Tuning an antibody Fv against an excisionase family protein

The target is an excisionase family DNA-binding protein from Mycobacteriales. The site combines a helix, the loop after it and neighbouring strands that carry positive charge.

Target sequence: MSHKALNKSHYRTYGDAMTENSAEQVARLHRIDSARERLGIGRSKIFELIASGELRSVKIGRTRLIPESAIIELIDRLENGVA

Starting Fv: VH: QVQLVQSGAEVKKPGSSVKVSCKASGGSFSDATYHWVRQAPGQGLEWMGEILPSYGVTDYNQRFKGRVTITADESTSTAYMELSSLRSEDTAVYYCARRSVEVFTHALDIWGQGTLVTVSS VL: DIVMTQTPLSLSVTPGQPASISCRSSQSVRFSKSTNVLHWYLQKPGQSPQLLIYEASNRASGVPDRFSGSGSGTDFTLKISRVEAEDVGVYYCMQSLRGKYTFGQGTKLEIK

Computed backbone of the complex, before any changes:
């Protein structure tokens, strides 16, 4: 199992290692296009989610990226009907 | 530390428009959403809307129904709020405020000093 | 819209005594299992609002530990363990669920 792997051609989420580092998960950061495809939503919708605070993002240099953990948390909230 | 500095007080006639500016300094302008909140004299706080400048994403309080337009200029690190068709009820202090999209607080953590807009005939 | 209702609307407190302010939302403001997007602000006389407590219970930077927040779902409380003269002003709760923002009516705190 690969830790902290970054895929240059298919940007993987590099998650927040300081908050989840004890787990054996692969942390990845996604470009906007990868994140929206994984969520099955359009470009304008993903930026609405970032603006509303429903989807966390980070920047490396000038590039905005979506942590895989943020995608997982959003999917979990949608599936469980956050109470 | 990020600071938000707003344009000065304005006196307007009913039916006109006002455009208030909010200049951010001391931090990244594009890493945050910028919000407008107003407070009529002796009253509470009312959220008007927001912008994420880097992508031009806006959202508005339905109560203002197209009378408010929020814009931003990344080159000057300045957000703007324009309120049209002014009425006396629009007399208020207008605040800008900031929320980081990189920090998981969801709160408006930095506020401008406020801009008094007085609408009188 | 999620309506935020504060009680009391006005509070007069002897210095050194505790104070408690309630905020109730018309819908749950739970964002996730551990996070409620409910925040507390203080507006001192003649000043802009300043953040005190974010996400129900976390103190903002520089806020004294006599301020504490608690609650979840629809019922939230701000407590001041020992009120000081500098605590005078209007306290607002605010929710930020799904990028829509609503404030309570405010609670004016005065010194007796």
């Amino acid at each position: 199992m690969s830790h902290k792997a970054l895929n240059k051609s298919h940007y993987r989420t590099y998650g927040d290692a300081m908050t989840e580092n004890s787990a054996e998960q692969v942390a990845r950061l996604h470009r906007i296009d990868s994140a929206r495809e994984r969520l099955g939503i359009g470009r304008s919708k993903i930026f609405e989610l970032i603006a509303s605070g429903e989807l966390r993002s980070v920047k490396i240099g000038r590039t905005r990226l979506i942590p895989e953990s943020a995608i997982i948390e959003l999917i979990d909230r949608l599936e469980n009907g956050v109470a | 530390q990020v600071q938000l500095v707003q344009s000065g007080a304005e006196v307007k006639k009913p039916g006109s428009s006002v455009k208030v500016s909010c200049k951010a300094s001391g931090g990244s302008f594009s890493d945050a959403t910028y919000h407008w909140v107003r407070q009529a004299p002796g009253q509470g706080l009312e959220w008007m809307g927001e912008i994420l400048p880097s992508y031009g994403v806006t959202d508005y309080n339905q109560r203002f129904k197209g009378r408010v337009t929020i814009t931003a200029d990344e080159s000057t690190s300045t957000a703007y709020m324009e309120l049209s068709s002014l009425r006396s009820e629009d007399t208020a202090v207008y605040y800008c405020a900031r929320r980081s999209v990189e920090v998981f607080t969801h709160a408006l953590d930095i506020w401008g000093q406020g801009t008094l807009v007085t609408v009188s005939s | 819209d999620i309506v935020m209702t504060q009680t009391p609307l006005s509070l007069s407190v002897t210095p050194g005594q505790p104070a408690s302010i309630s905020c109730r939302s018309s819908q749950s403001v739970r964002f996730s299992k551990s996070t409620n997007v409910l925040h507390w602000y203080l507006q001192k006389p003649g000043q802009s609002p300043q953040l005190l407590i974010y996400e129900a219970s976390n103190r903002a930077s520089g806020v004294p530990d006599r301020f504490s927040g608690s609650g979840s779902g629809t019922d939230f409380t701000l407590k001041i363990s020992r009120v000081e003269a500098e605590d005078v002003g209007v306290y607002y709760c605010m929710q930020s669920l799904r990028g829509k923002y609503t404030f309570g009516q405010g609670t004016k705190l005065e010194i007796k």

Binder residues are labelled VH or VL and numbered sequentially along each chain. Every structure here, and every gain, loss or tie, is computed rather than measured. Each design mutates the template, the best design so far, and is compared with it.

Design 1. VH Arg99 hydrogen-bonds to the backbone of target Ala51, and VL Ser28 grazes target Ala83. What do VH R99H and VL S28T do to binding?

Prediction: They impair it. No reliable pose emerges. Histidine may be too short to reach that backbone, though the two mutations are not separated.

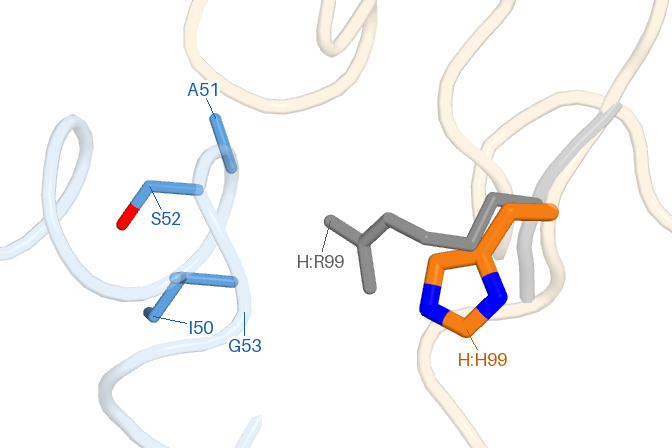
VH R99H overlaid on the template's pose near target Ala51, with the old side chain gray, the new one orange and target residues blue. Throughout, dashed lines are the polar contacts of just the one model drawn; the discussion ignores those that don't recur across predictions.

Design 2. VL Phe31 rests on target Glu54 and Arg77, VL Arg98 meets the same glutamate, and VL Ser32 has no steady partner. True or false: VL F31D, S32E and R98H leave the Fv binding less well than the template?

Prediction: True, it binds less well. The complex is uncertain, but losing the aromatic contact may contribute.

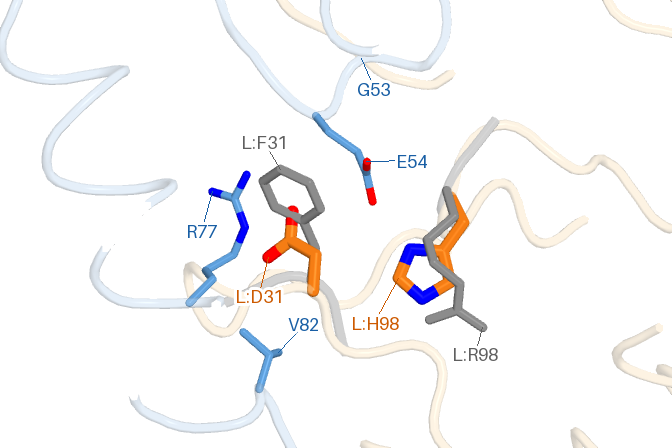
VL R98H and F31D overlaid on the template's pose near target Glu54 and Arg77.

Design 3. VH Ser54 brushes target Arg64, and VL Arg30 brushes target Val82. How would you describe the impact of VH S54E with VL R30I?

Prediction: Positive, most likely, and this becomes the template. VH Glu54 forms a salt bridge with target Arg64, and VL Arg98 gains a hydrogen bond to the backbone of target Ala83. VL Ile30 remains peripheral, so charge pairing is a plausible, though not isolated, explanation.

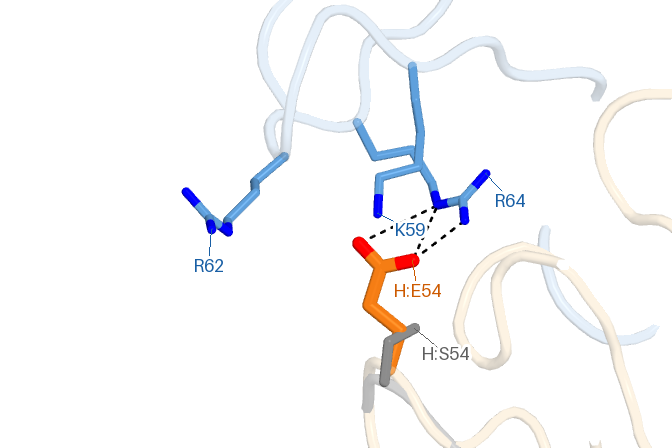
VH S54E beside target Lys59, Arg62 and Arg64.

Design 4. The backbone of VH Ser30 hydrogen-bonds to target Arg64, while VL Arg98 contacts target Glu54 and Ala83. Are VH S30E and VL R98V likely to strengthen binding?

Prediction: No, they are probably neutral, and the template stays. VH Glu30 keeps the backbone bond, and VL Val98 retains only target Glu54. The pose shifts and VH Asp31 loses its salt bridges, perhaps offset by new packing against target Phe47 and Ile50.

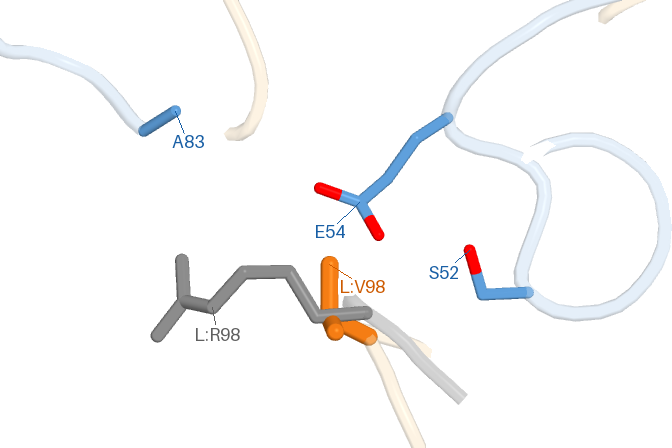
VL R98V beside target Ser52, Glu54 and Ala83.

Design 5. VH Asp31 forms salt bridges with target Lys59 and Arg64, and VH Phe104 lies against target Arg56. VH D31Q with F104L: keep or toss?

Prediction: Toss, as binding worsens. VH Gln31 touches target Lys59 without pairing charges, and VH Leu104 still meets target Arg56. The Fv shifts, losing contacts with target Gly53 and Ala83. Design 4 tolerates losing the same bridges, so they may not be the whole explanation.

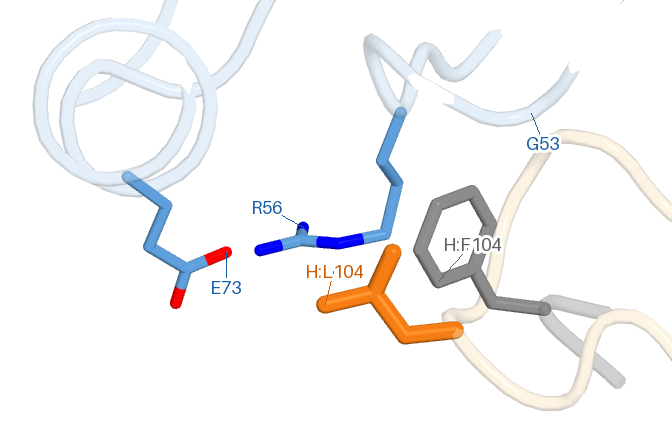
VH F104L beside target Gly53, Arg56 and Glu73.

Design 6. VH Ser30 bonds through its backbone to target Arg64, and VH Leu52 covers target Ala51. How do VH S30G and L52D alter recognition?

Prediction: Recognition worsens greatly. No dependable pose remains. Burying aspartate against a nonpolar patch is probably costly, and glycine may also loosen its loop.

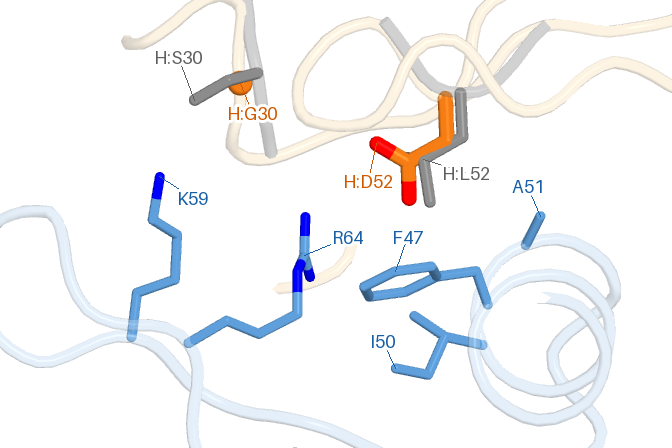
VH L52D and S30G with target Ile50, Ala51, Lys59 and Arg64.

Design 7. VH Glu54 pairs with target Arg64. What does VH E54R do to binding?

Prediction: It impairs binding severely. The Fv cannot be placed with confidence. This lone mutation likely turns attraction into repulsion, supporting the charge explanation for design 3.

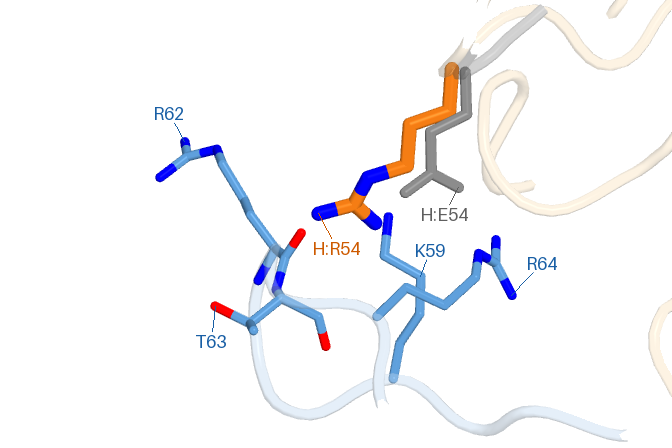
VH E54R overlaid on the template's pose near target Lys59, Arg62 and Arg64.

Design 8. VH Tyr55 leans on target Phe47 and Arg64. True or false: VH Y55R leaves the Fv binding less well than the template?

Prediction: False, it binds better and becomes the template. VH Arg55 lies against target Phe47 and, despite their like charges, target Arg43. The pose shifts, costing VH Asp31 its salt bridges but bringing VH Leu52 and Val101 onto target Ile50, and VH Glu54 onto target Phe47. The added packing may outweigh the electrostatic cost.

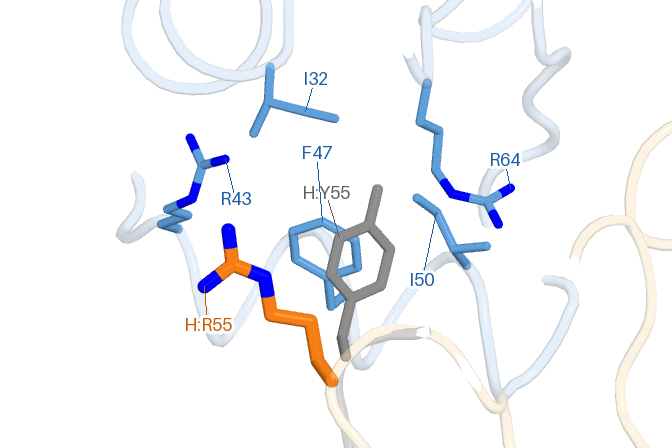
VH Y55R beside target Arg43, Phe47 and Arg64.

Design 9. VH Asp31 now only skims target Lys59, VH Glu54 contacts target Phe47 and Arg64, and VH Arg99 bonds to target Ala51. How would you describe the impact of VH D31N, E54Q and R99H?

Prediction: Strongly negative, most likely. No trustworthy pose appears. Neutral amides cannot form salt bridges, and histidine may miss the backbone bond, so several losses could add up.

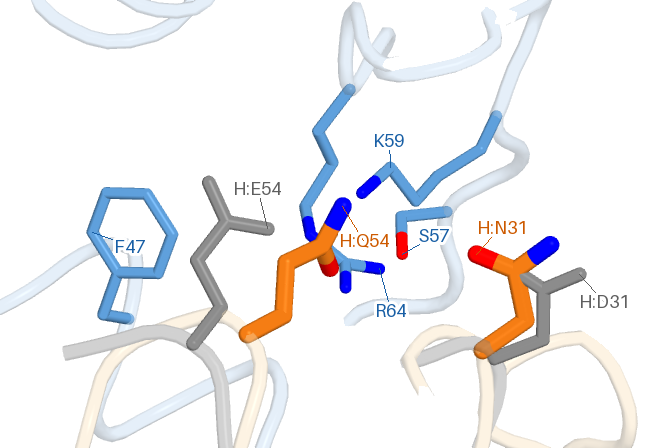
VH E54Q and D31N overlaid on the template's pose near target Phe47, Lys59 and Arg64.

Design 10. VH Leu52 sits on target Ile50 and Ala51, and VH Phe104 on target Gly53, Leu55 and Arg56. VL Ile30 grazes target Val82. Are VH L52F, VH F104Y and VL I30R likely to strengthen binding?

Prediction: Yes, likely, and all three carry forward. VH Phe52 additionally reaches target Arg64, which regains its bridge to VH Asp31. VH Tyr104 hydrogen-bonds to the backbone of target Gly53, while VL Arg30 stays marginal. The added ring and hydroxyl may together outweigh contacts lost by VH Val101 and Glu102.

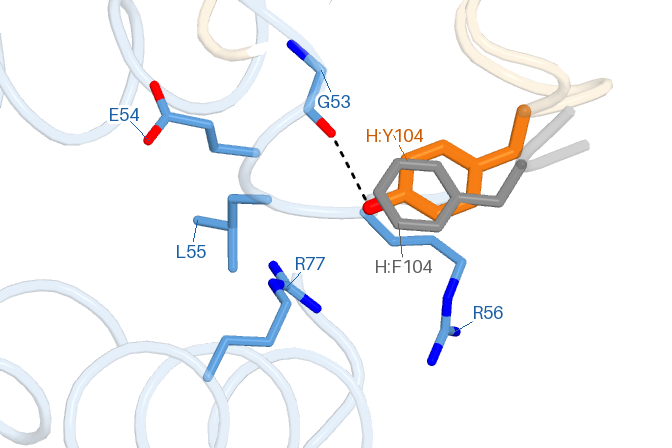
VH F104Y beside target Gly53, Leu55 and Arg56.

Design 11. VH Val101 lightly touches target Ile50, Ser57 and Arg64. VH V101S: keep or toss?

Prediction: Toss, as binding weakens. Serine finds no steady partner, and VH Tyr104 loses its hydrogen bond. Nonpolar bulk here may help position the loop.

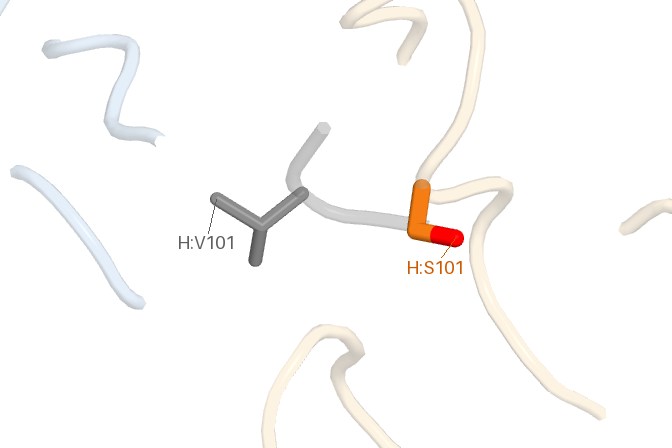
VH V101S with the template overlaid on the new pose and no target residue close enough to draw.

Design 12. VL Phe31 rests on target Glu54 and Arg77, and VL Gly99 skims target Ser52. How do VL F31Y and G99H alter recognition?

Prediction: Recognition worsens. VL Tyr31 hydrogen-bonds to the backbone of target Gly53 and Glu54, but VL His99 makes no stable contact and VL Arg98 leaves target Glu54. The new bonds may not repay that disturbance.

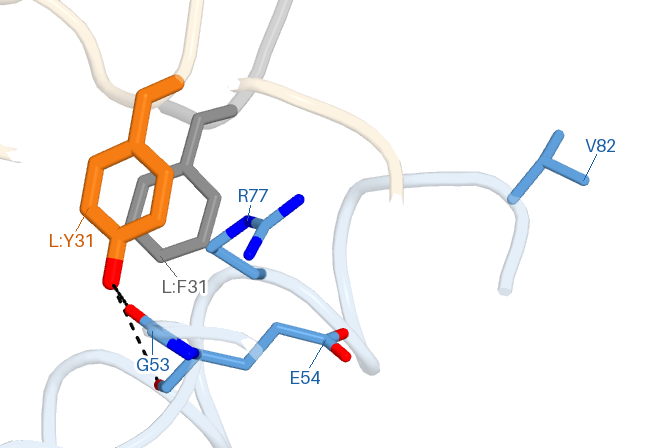
VL F31Y beside target Gly53, Glu54 and Arg77.

Design 13. VH Ser30 hydrogen-bonds to target Lys59, VH Thr33 meets target Ala51, and VL Ser32 brushes target Arg77 and Val82. What do VH S30T, VH T33I and VL S32R do to binding?

Prediction: They impair it sharply. Both VH positions keep their partners. VL Arg32 bonds to target Gly53 and Glu73 but approaches the positive target Arg56 and Arg77, while VH Tyr104 loses its hydrogen bond and its packing against target Arg56. Repulsion and crowding are possible causes.

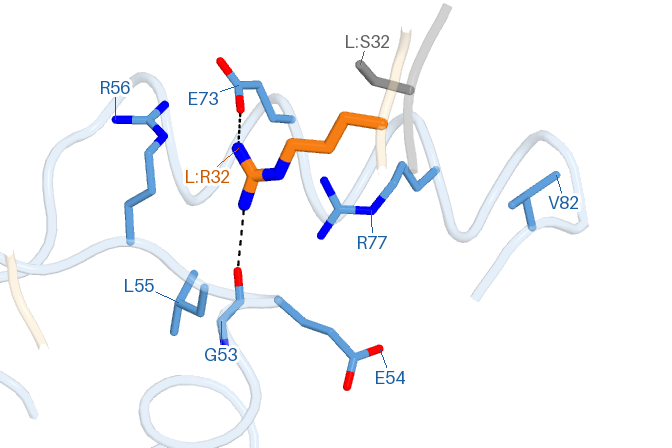
VL S32R beside target Arg56, Glu73 and Arg77.

Design 14. VH Phe52 spans target Ile50, Ala51 and Arg64. True or false: VH F52V leaves the Fv binding less well than the template?

Prediction: True, it binds far less well. No convincing pose is found. Valine is nonpolar but probably too short to fill the space that leucine or phenylalanine occupies.

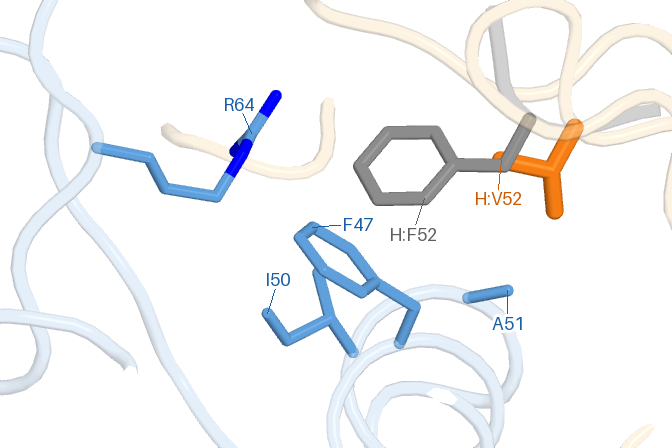
VH F52V with target Ile50, Ala51 and Arg64.

Design 15. VH Glu54 contacts target Phe47 and Arg64, VH Val57 lies on target Phe47, Glu48 and Ala51, and VL Ser96 grazes target Ser52. How would you describe the impact of VH E54F, VH V57A and VL S96F?

Prediction: Very negative, most likely. VH Phe54 touches target Phe47 but forfeits the salt bridge, and VH Ala57 loses steady contact with the helix. Packing between VL Phe96 and target Ser52 apparently cannot compensate.

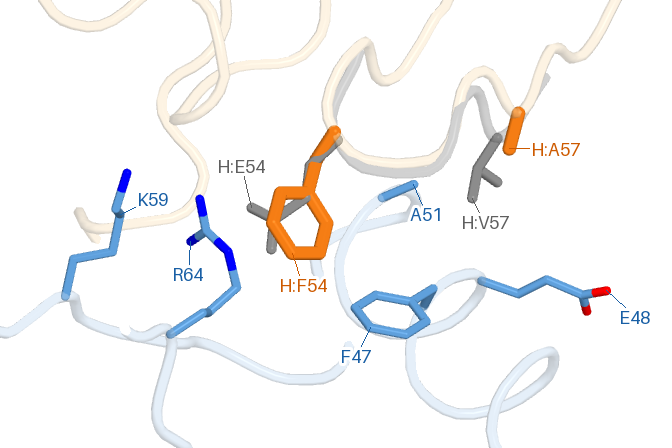
VH E54F and V57A beside target Phe47, Glu48, Ala51 and Arg64.

Design 16. VH Arg55 rests on target Phe47 near target Arg43, and VH Val101 skims target Ile50, Ser57 and Arg64. Are VH R55Y and V101L likely to strengthen binding?

Prediction: Yes, likely, and both are kept. VH Tyr55 contacts target Phe47 and Arg64, VH Glu54 adds a bridge to target Lys59, and VH Leu101 still touches only lightly. Relieving repulsion may help, yet design 8 favors the opposite swap, so the changed surroundings or the leucine may matter.

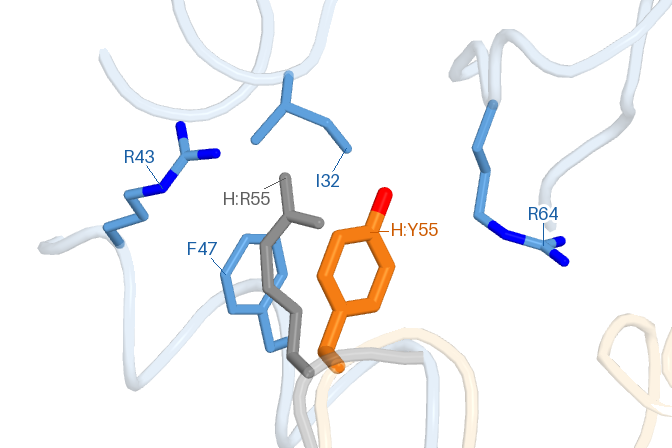
VH R55Y beside target Arg43, Phe47 and Arg64.

Design 16 is the best overall and is predicted to bind far better than the start. Its net mutations are VH L52F, S54E, V101L and F104Y.

Final Fv: VH: QVQLVQSGAEVKKPGSSVKVSCKASGGSFSDATYHWVRQAPGQGLEWMGEIFPEYGVTDYNQRFKGRVTITADESTSTAYMELSSLRSEDTAVYYCARRSLEVYTHALDIWGQGTLVTVSS VL: DIVMTQTPLSLSVTPGQPASISCRSSQSVRFSKSTNVLHWYLQKPGQSPQLLIYEASNRASGVPDRFSGSGSGTDFTLKISRVEAEDVGVYYCMQSLRGKYTFGQGTKLEIK

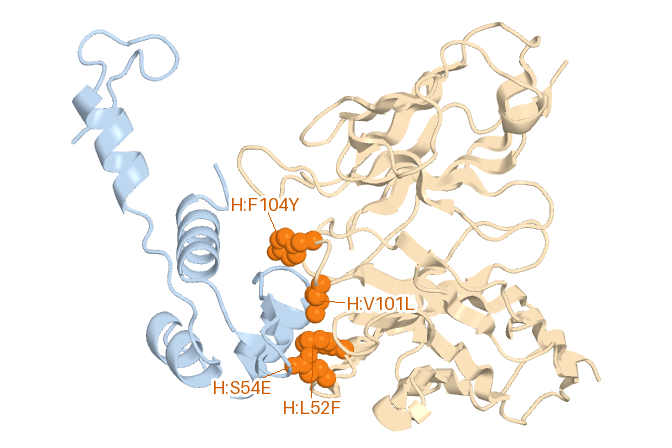
The final complex, with the target pale blue, the binder pale orange and side chains that differ from the start as orange spheres.

The predictions favor nonpolar cover for target Phe47, Ile50 and Ala51, supplied by a large side chain at VH 52 together with VH Val57. VH 55 accepts tyrosine or arginine, depending on context. Target Lys59 and Arg64 suit acidic partners, chiefly VH Glu54, with VH Asp31 in support. Along the helix end and loop, the favored design has VH Arg99 and Tyr104 bonding to target backbone, a nonpolar VH 101, and VL Phe31 against target Glu54 and Arg77, although several of these preferences rest on combined mutations.

Single mutations argue most directly against arginine at VH 54, a short side chain at VH 52 and serine at VH 101. Less directly, the predictions discourage aspartate at VH 52, histidine at VH 99 and arginine at VL 32, beside the target's own arginines.